Design review: a three-helix minibinder against the FabZ dehydratase

The residue that gives this site its character is a histidine, set in a loop among prolines and phenylalanines, with a helix and a strand close by. It belongs to 3-hydroxyacyl-[acyl-carrier-protein] dehydratase FabZ, an enzyme of bacterial fatty-acid synthesis. All structures here are modelled, and every verdict on binding comes from a score predicted for the interface; nothing was measured.

Target sequence: MQFNISDIIKILPHSYPFLLVDRVIECDPSKSIKAIKNVTFNEPFFIGHFPNHPIMPGVLIVESLAQASAICILGKGSKSTMENKVVYLMSIENAKFRKPVTPGDTLILQADFKNARLSVCKFECFAYVGEEKVAEATILAMLQNI

Starting binder, 81 residues: GKEFILEYILAALDFLMKGDPELFKKNSKFYFKIAKKNGISKKEFIEAFEEVFKRYRGLFKEFEKKGVKAVMKELEEAIES

Backbone model:
Amino acid sequence: MQFNISDIIKILPHSYPFLLVDRVIECDPSKSIKAIKNVTFNEPFFIGHFPNHPIMPGVLIVESLAQASAICILGKGSKSTMENKVVYLMSIENAKFRKPVTPGDTLILQADFKNARLSVCKFECFAYVGEEKVAEATILAMLQNI
Amino acid sequence: GKEFILEYILAALDFLMKGDPELFKKNSKFYFKIAKKNGISKKEFIEAFEEVFKRYRGLFKEFEKKGVKAVMKELEEAIES
């Protein structure tokens, strides 16, 4: 399944402009997702990071992976906001940042579901620019009724 | 709106992850200055920062030993100076 930005806005509770996922190119709900974040120089997090040397903060790459994982749990056609459900980030483990990400890059955000215990879903996540893995992390997220 | 301070908080935390407390302090002060101009109080900024830090603390092994209080003390010193 593929999702455009209009679909994603309905799935995630994130308010503009903190929504970091631009498009979903493949999604098997609750199993795997491949999504896109376009990295542009006019993004506010480049202020101070670093003067004359813009590099996307690694923590924001992890946030992008967490948002992709949340979409994977909620799926297209999920009425999470209308059904009073939210995905809460529980923890981040084993994060590695392999190569810098700069304006002009397109991040491919891959999240693979591994298991769930007591409503906590575990994802193995990878970020790519082209064929190069630039980051990875294990993300634990909880689906919660509100 | 308030969503933009979350990006600044995460950008500041990235300096801690890289082990650069001086850049963390410098940029936290700068980000708070921007947040204040946009109507975010010091209390709101500190509270949002603490909440985000707790969620992302697994990325900050060196600061886990010091605990949340030590990191928040460094933040408060930076935005007061």
């Amino acid at each position: 399944m593929q999702f455009n930005i209009s679909d994603i806005i309905k799935i995630l509770p994130h308010s503009y402009p903190f929504l970091l996922v631009d498009r979903v190119i493949e999604c098997d709900p609750s199993k795997s997702i491949k999504a896109i974040k376009n990295v542009t120089f006019n993004e506010p997090f480049f202020i101070g990071h670093f003067p004359n040397h813009p590099i996307m903060p690694g923590v924001l790459i992890v946030e992008s992976l967490a948002q992709a994982s949340a979409i994977c749990i909620l799926g297209k056609g999920s009425k999470s906001t209308m059904e009073n459900k939210v995905v809460y980030l529980m923890s981040i483990e084993n994060a590695k940042f392999r190569k810098p990400v700069t304006p002009g890059d397109t991040l491919i955000l891959q999240a693979d579901f591994k298991n769930a215990r007591l409503s906590v879903c575990k994802f193995e996540c990878f970020a790519y620019v082209g064929e190069e893995k630039v980051a990875e992390a294990t993300i634990l997220a909880m689906l919660q009724n509100i | 709106g308030k969503e933009f301070i979350l990006e600044y908080i995460l950008a500041a935390l990235d300096f801690l992850m890289k082990g650069d407390p001086e850049l963390f302090k410098k940029n936290s002060k700068f980000y708070f200055k921007i947040a204040k101009k946009n109507g975010i109080s010091k209390k709101e900024f500190i509270e949002a920062f603490e909440e985000v830090f707790k969620r992302y603390r697994g990325l900050f092994k060196e600061f886990e030993k010091k605990g949340v209080k030590a990191v928040m003390k460094e933040l408060e010193e930076a935005i007061e100076s």

The histidine is H49 of the target. In the starting model, D14 on the binder's first helix hydrogen-bonds to it and also to the backbone of the target's G58 and V59. Around that polar anchor, most contacts are greasy. Binder residues E3, L6, E7 and L10 line up along F18 of the target, F15 rests on H49 and F50, and M17 reaches G58, V59 and F97. From helix 2, Y31 hydrogen-bonds to the backbone of I47. From helix 3, Y56 lies against V59, L89 and I92 and hydrogen-bonds to E63, with L59 just beyond it. Each step below changed the best design so far, called the parent.

The first step was E7->D, on helix 1. Benchmarked against the parent, this variant was predicted to rank lower for binding, so the parent stayed. E7 had lain against the target's F18, and the model gave D7 no settled placement. A likely reason is that aspartate keeps the negative charge beside an aromatic ring while offering a shorter side chain to cover it.

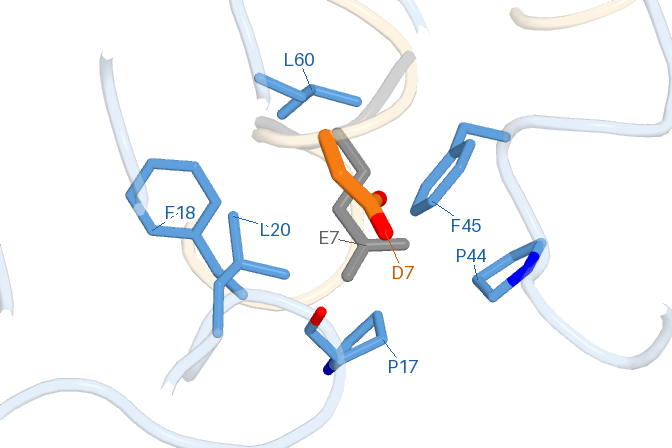
E7->D on the binder, with the old side chain in gray, the new one in orange and target residues P17, F18, L20, P44, F45 and L60 in blue. Each close-up shows one of several predicted models, with close polar atoms joined by dashes; the discussion ignores those that don't recur across predictions.

Next came Y56->E, on helix 3. With this substitution made, the binder was predicted to bind the target far worse, and it was dropped. Y56 had covered V59, L89 and I92 of the target and hydrogen-bonded to E63; no reliable position was modelled for E56. The probable problem is a second negative charge brought near E63, in a patch that is otherwise largely nonpolar.

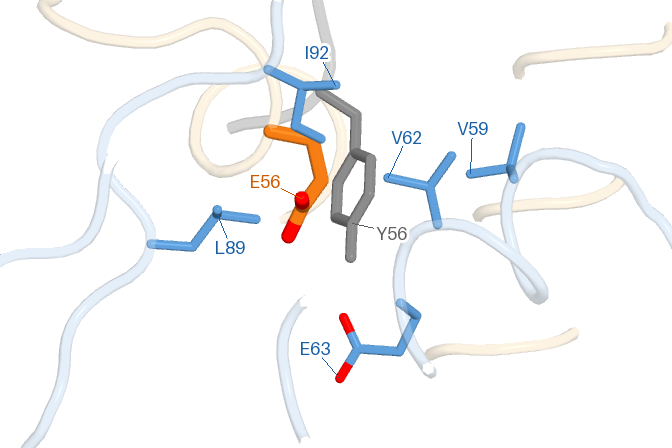
Y56->E laid onto the earlier design's pose, near target residues V59, V62, E63, L89 and I92.

The third step was L10->W, in the middle of helix 1. The binder with L10->W was a weaker predicted hit than the parent, which was kept. L10 had touched F18, V59, L60 and E63 of the target, while the placement of W10 was left uncertain. Tryptophan is also nonpolar, so size is the likelier objection: the space that holds leucine may not admit so large a ring system.

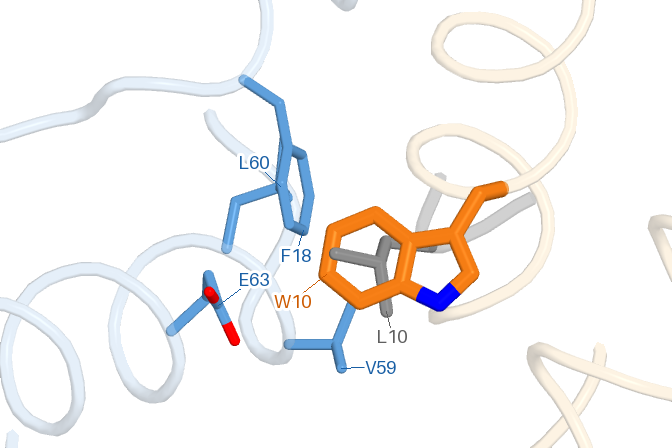
L10->W beside target residues F18, V59, L60 and E63.

The fourth step was E3->F, near the start of helix 1. For this variant, the interface with the target was predicted to bind better, and F3 was carried forward into a new parent. E3 had touched S15 and F18 of the target; F3 met H14 and F18 instead. Trading a charged side chain for an aromatic one probably suits a surface where F18 is exposed.

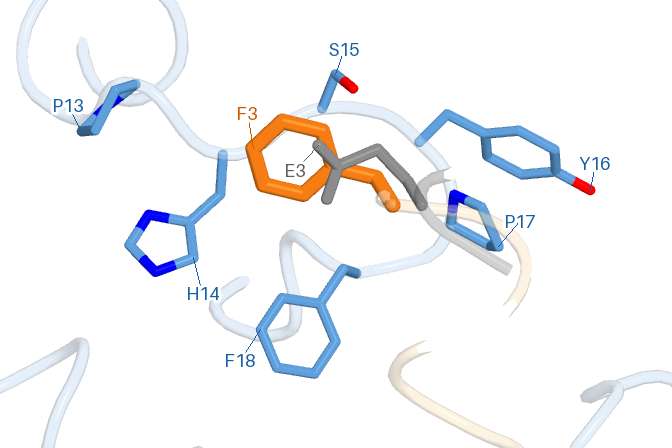
E3->F near the target loop residues P13, H14, S15, Y16, P17 and F18.

The fifth step was I5->L, also on helix 1. Benchmarked against the new parent, the I5->L variant was predicted to rank lower for binding, and I5 was retained. Neither side chain made a steady contact with the target. The neighboring F4 gained contact with the target's P44, which would not suggest a loss, so the contacts leave this result unexplained.

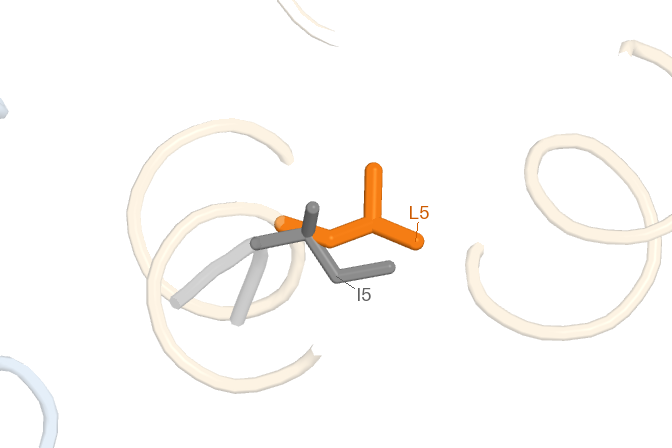
I5->L on helix 1, with no target residue close enough to be drawn.

The sixth step paired L6->M on helix 1 with N27->H on helix 2. With both made, the binder was predicted to bind the target far worse, and neither was kept. L6 had rested on the target's F18, while N27 had only grazed G48. Neither replacement was placed with confidence. Since the two were made together, the large drop cannot be assigned to either.

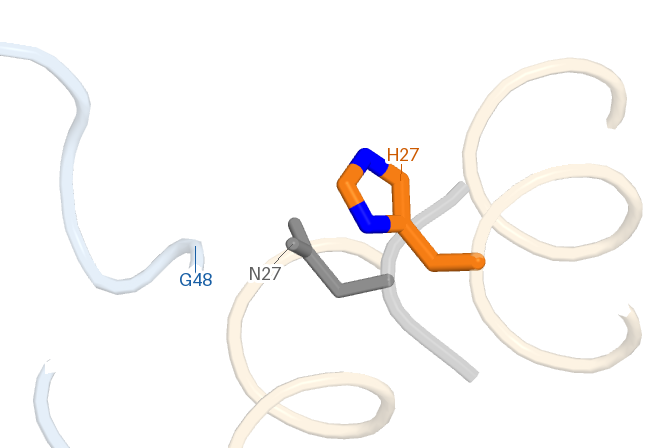
N27->H, one of the two substitutions in this step, near target residue G48.

The seventh step was G1->S, at the binder's first residue. The binder with G1->S was a predicted hit comparable to the parent, and G1 stayed. The glycine had no steady partner; S1 came only into marginal contact with the target's S15, while E7 lost a contact with P17. Changes this small fit an outcome that hardly moved.

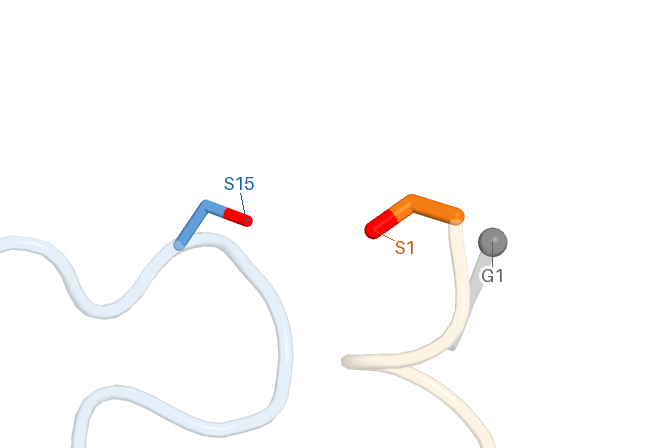
G1->S at the start of the binder, near target residue S15.

The eighth step was R55->K, on helix 3. For this variant, the interface was predicted to bind worse, and R55 was kept. The arginine had made only light contact with the target's L89 and I92, whereas K55 sat more firmly against L89. Both side chains are positively charged, and the contacts do not account for the decline.

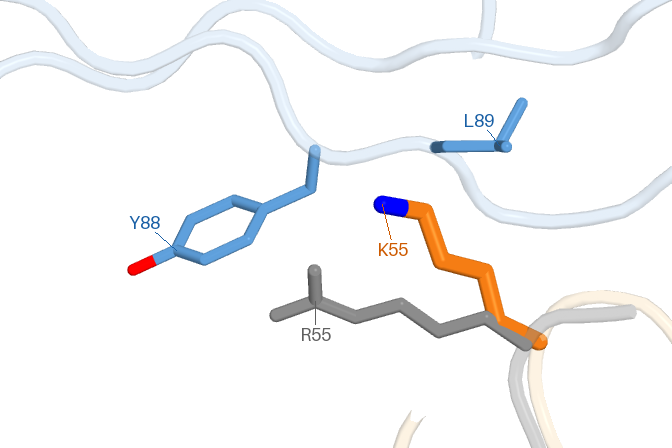
R55->K near target residues Y88 and L89.

The ninth step was Y31->F, on helix 2. Benchmarked against the parent, the Y31->F variant was predicted to rank lower for binding, so the tyrosine remained. Both rings rested on the target's I47, but only Y31 also hydrogen-bonded to that residue's backbone. Phenylalanine lacks the hydroxyl, and losing that bond is the simplest explanation for the decline.

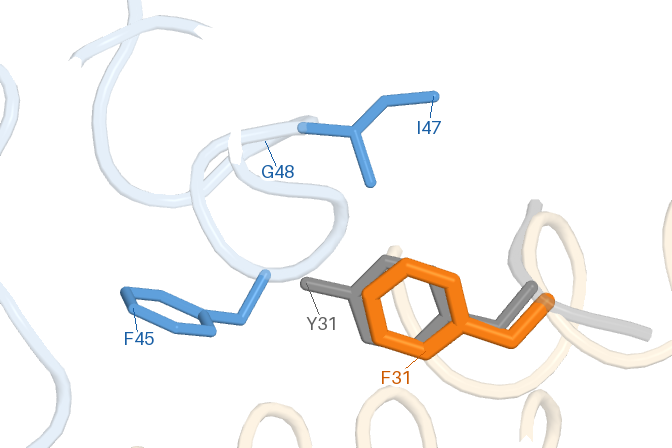
Y31->F near target residues F45, I47 and G48.

The tenth step returned to position 7 with E7->V. With this substitution made, the binder was predicted to bind the target better, and V7 joined F3 in the parent. In the current model E7 had touched P17, F18 and F45 of the target; V7 kept all three and added P44. An uncharged, nonpolar side chain probably suits these neighbors better than an acid, which also fits the poorer showing of D7.

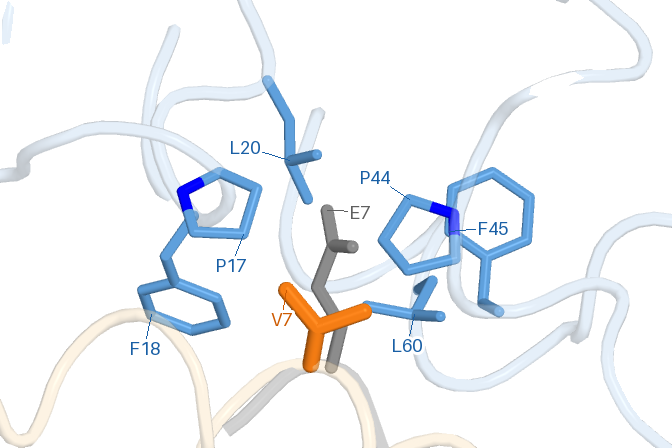
E7->V among target residues P17, F18, L20, P44, F45 and L60.

The eleventh step combined L13->F on helix 1 with L59->F in the loop after helix 3. The binder carrying both was a far weaker predicted hit than the parent, and both leucines were restored. L13 had lightly met the target's V59, while L59 had covered V59 and I92. Neither phenylalanine settled into a reliable position. Added bulk may be the trouble, but the pair does not show at which position.

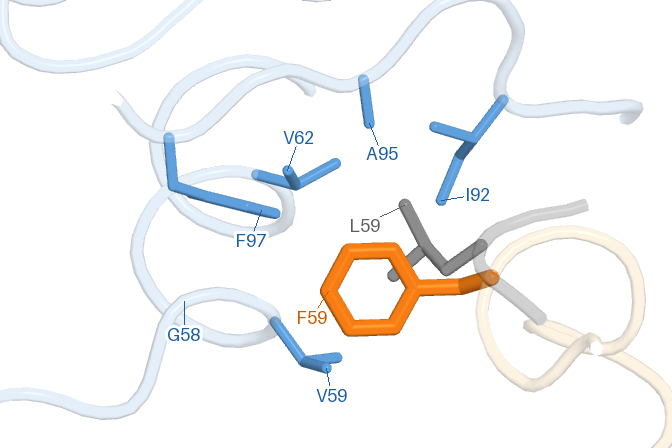
L59->F, one of the two substitutions in this step, near target residues G58, V59, V62, I92, A95 and F97.

The twelfth step was M17->L, toward the end of helix 1. For this variant, the interface was predicted to bind no differently, and M17 was left in place. The methionine had touched V59 and F97 of the target; L17 kept only F97. Both side chains are nonpolar and of similar size, which may be why the lost contact cost so little.

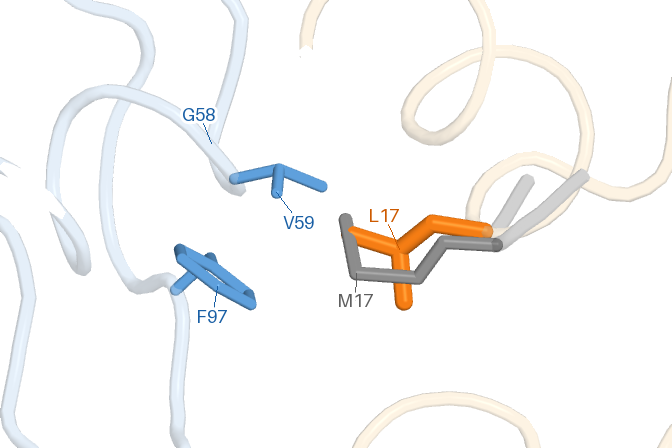
M17->L near target residues G58, V59 and F97.

The thirteenth step was K18->Y, the next residue along. Benchmarked against the parent, the K18->Y variant was predicted to rank lower for binding, and the lysine stayed. Both side chains rested on the target's F50. Elsewhere, the binder's L23 let go of F50 while its F60 picked up V59. With one contact lost and another gained, the cause remains unclear.

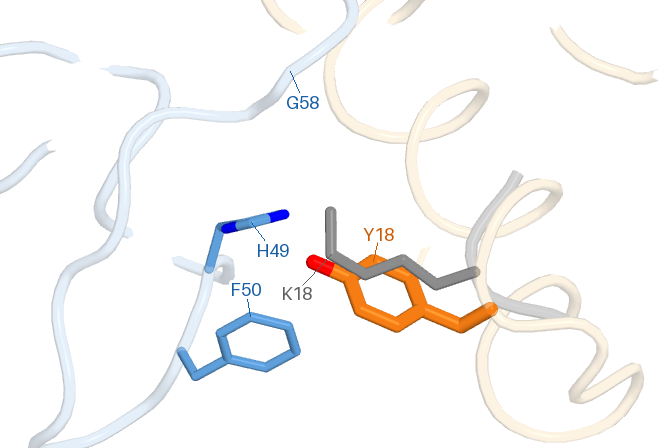
K18->Y near target residues H49, F50 and G58.

The fourteenth step was E51->K, on helix 3. With this charge reversal made, the binder was predicted to bind the target equally well, and E51 was retained. Neither residue made a steady contact with the target, and none was gained or lost elsewhere. The position appears to lie outside the working interface.

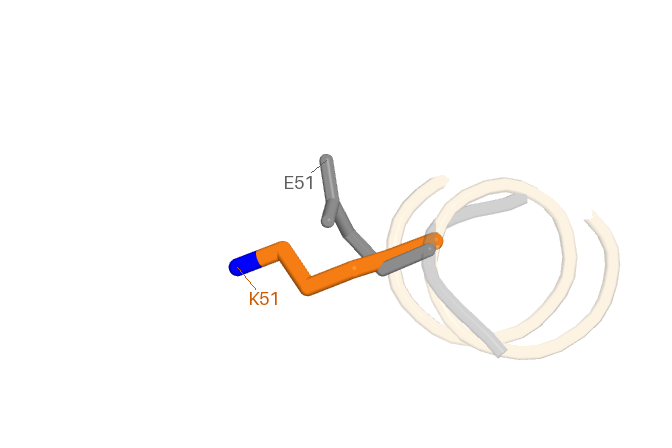
E51->K on helix 3, with no target residue close enough to be drawn.

The fifteenth step joined F4->L on helix 1 to Y56->M on helix 3. The binder with both was a stronger predicted hit than the parent, and both were carried forward. L4 kept the target's P17 and added P44. M56 kept V59 and L89 and gained V62, but gave up I92 and both the contact and the hydrogen bond with E63. M17 gained G58, and R57 formed a backbone-to-backbone hydrogen bond with I92. Against that, V7 lost P44, and K18 and L23 lost F50. The gain belongs to the pair, since neither substitution was tried alone.

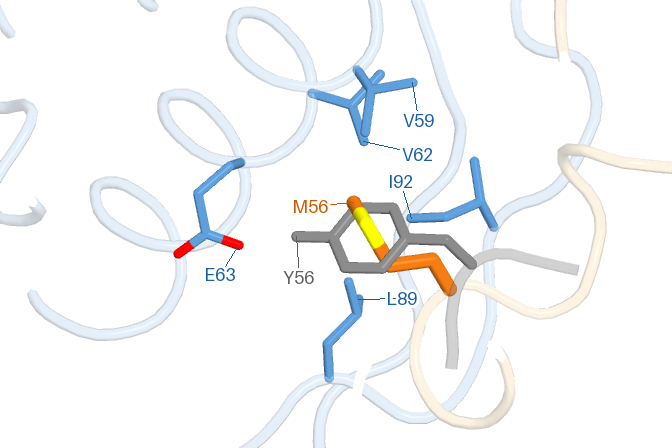
Y56->M, one of the two substitutions in this step, near target residues V59, V62, E63, L89 and I92.

The sixteenth step coupled F3->Y on helix 1 with R57->L in the loop after helix 3. For this variant, the interface was predicted to bind far worse, and both were rejected. Y3 kept F3's contacts with H14, S15 and F18 and added a hydrogen bond to the backbone of P13. L57, by contrast, had no steady contact, where R57 had touched S91 and shared its backbone hydrogen bond with I92. M56 also lost V59 and L89. The visible losses gather around helix 3 and its loop, but the pairing leaves the responsibility of each substitution open.

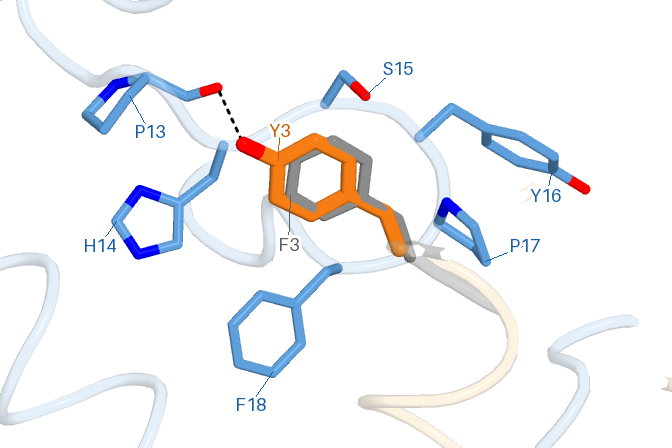
F3->Y, one of the two substitutions in this step, near target residues P13, H14, S15, Y16, P17 and F18.

The seventeenth step was L6->N, on helix 1. Benchmarked against the parent, the L6->N variant was predicted to rank far lower for binding, and L6 was kept. Both side chains touched the target's F18, although M56 lost its contact with V59. Asparagine is polar, so it is probably a poorer partner for that aromatic ring than leucine.

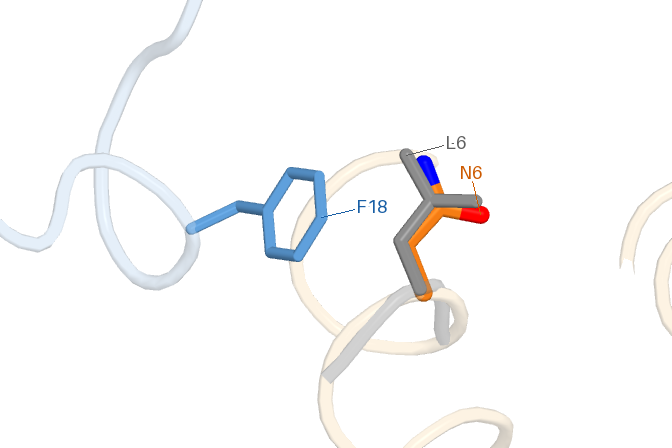
L6->N beside target residue F18.

That leaves the parent from the fifteenth step as the best design overall. It differs from the start by E3->F, F4->L, E7->V and Y56->M, and was predicted to rank far better than the starting binder, with a confidently modelled interface.

Final binder: GKFLILVYILAALDFLMKGDPELFKKNSKFYFKIAKKNGISKKEFIEAFEEVFKRMRGLFKEFEKKGVKAVMKELEEAIES

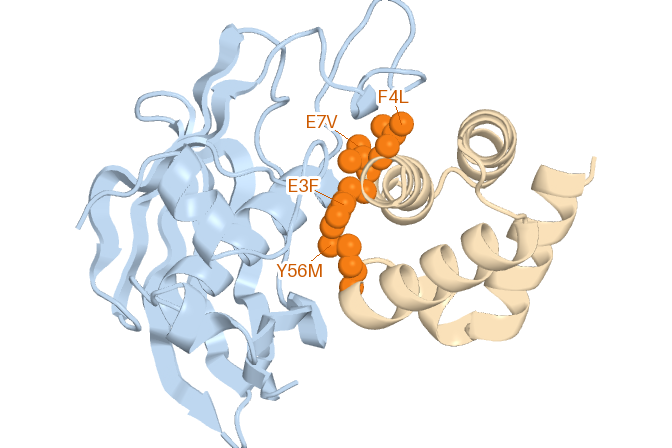
The whole final complex, with the target in pale blue, the binder in pale orange and the side chains that differ from the start as orange spheres.

What this target wants, as far as the predictions go, is a greasy first helix laid along F18 and its neighbors. Position 3 favored phenylalanine over glutamate; tyrosine there remains unresolved because it was tried only alongside R57->L. Position 7 favored valine, with glutamate behind it and aspartate lower still. Position 6 calls for leucine: asparagine fared far worse, and methionine was tested only in a failing pair. Position 10 favored leucine over tryptophan, while position 17 accepted methionine or leucine alike.

The polar contacts deserve equal care. The predictions favor keeping Y31, whose hydroxyl reaches the backbone of I47. D14, which holds H49 and the backbone of G58 and V59, was never varied, so its importance is inferred from its contacts alone. On helix 3, position 56 should not carry an acid near E63. Methionine served well there, but only in company with F4->L, so the share of each is unknown. R55 was preferred to lysine for reasons the contacts do not reveal.

The main things to avoid are acids or polar groups facing the nonpolar patches, and large rings where leucine already fits. The warning about bulk is firmest at position 10 and only tentative at 13 and 59, which were changed together. Keeping R57 is likewise prudent rather than proven. Positions 1 and 51 showed little preference and offer the most freedom, but lack of contact is no guarantee of freedom: I5 had no steady partner, and changing it still lowered the prediction.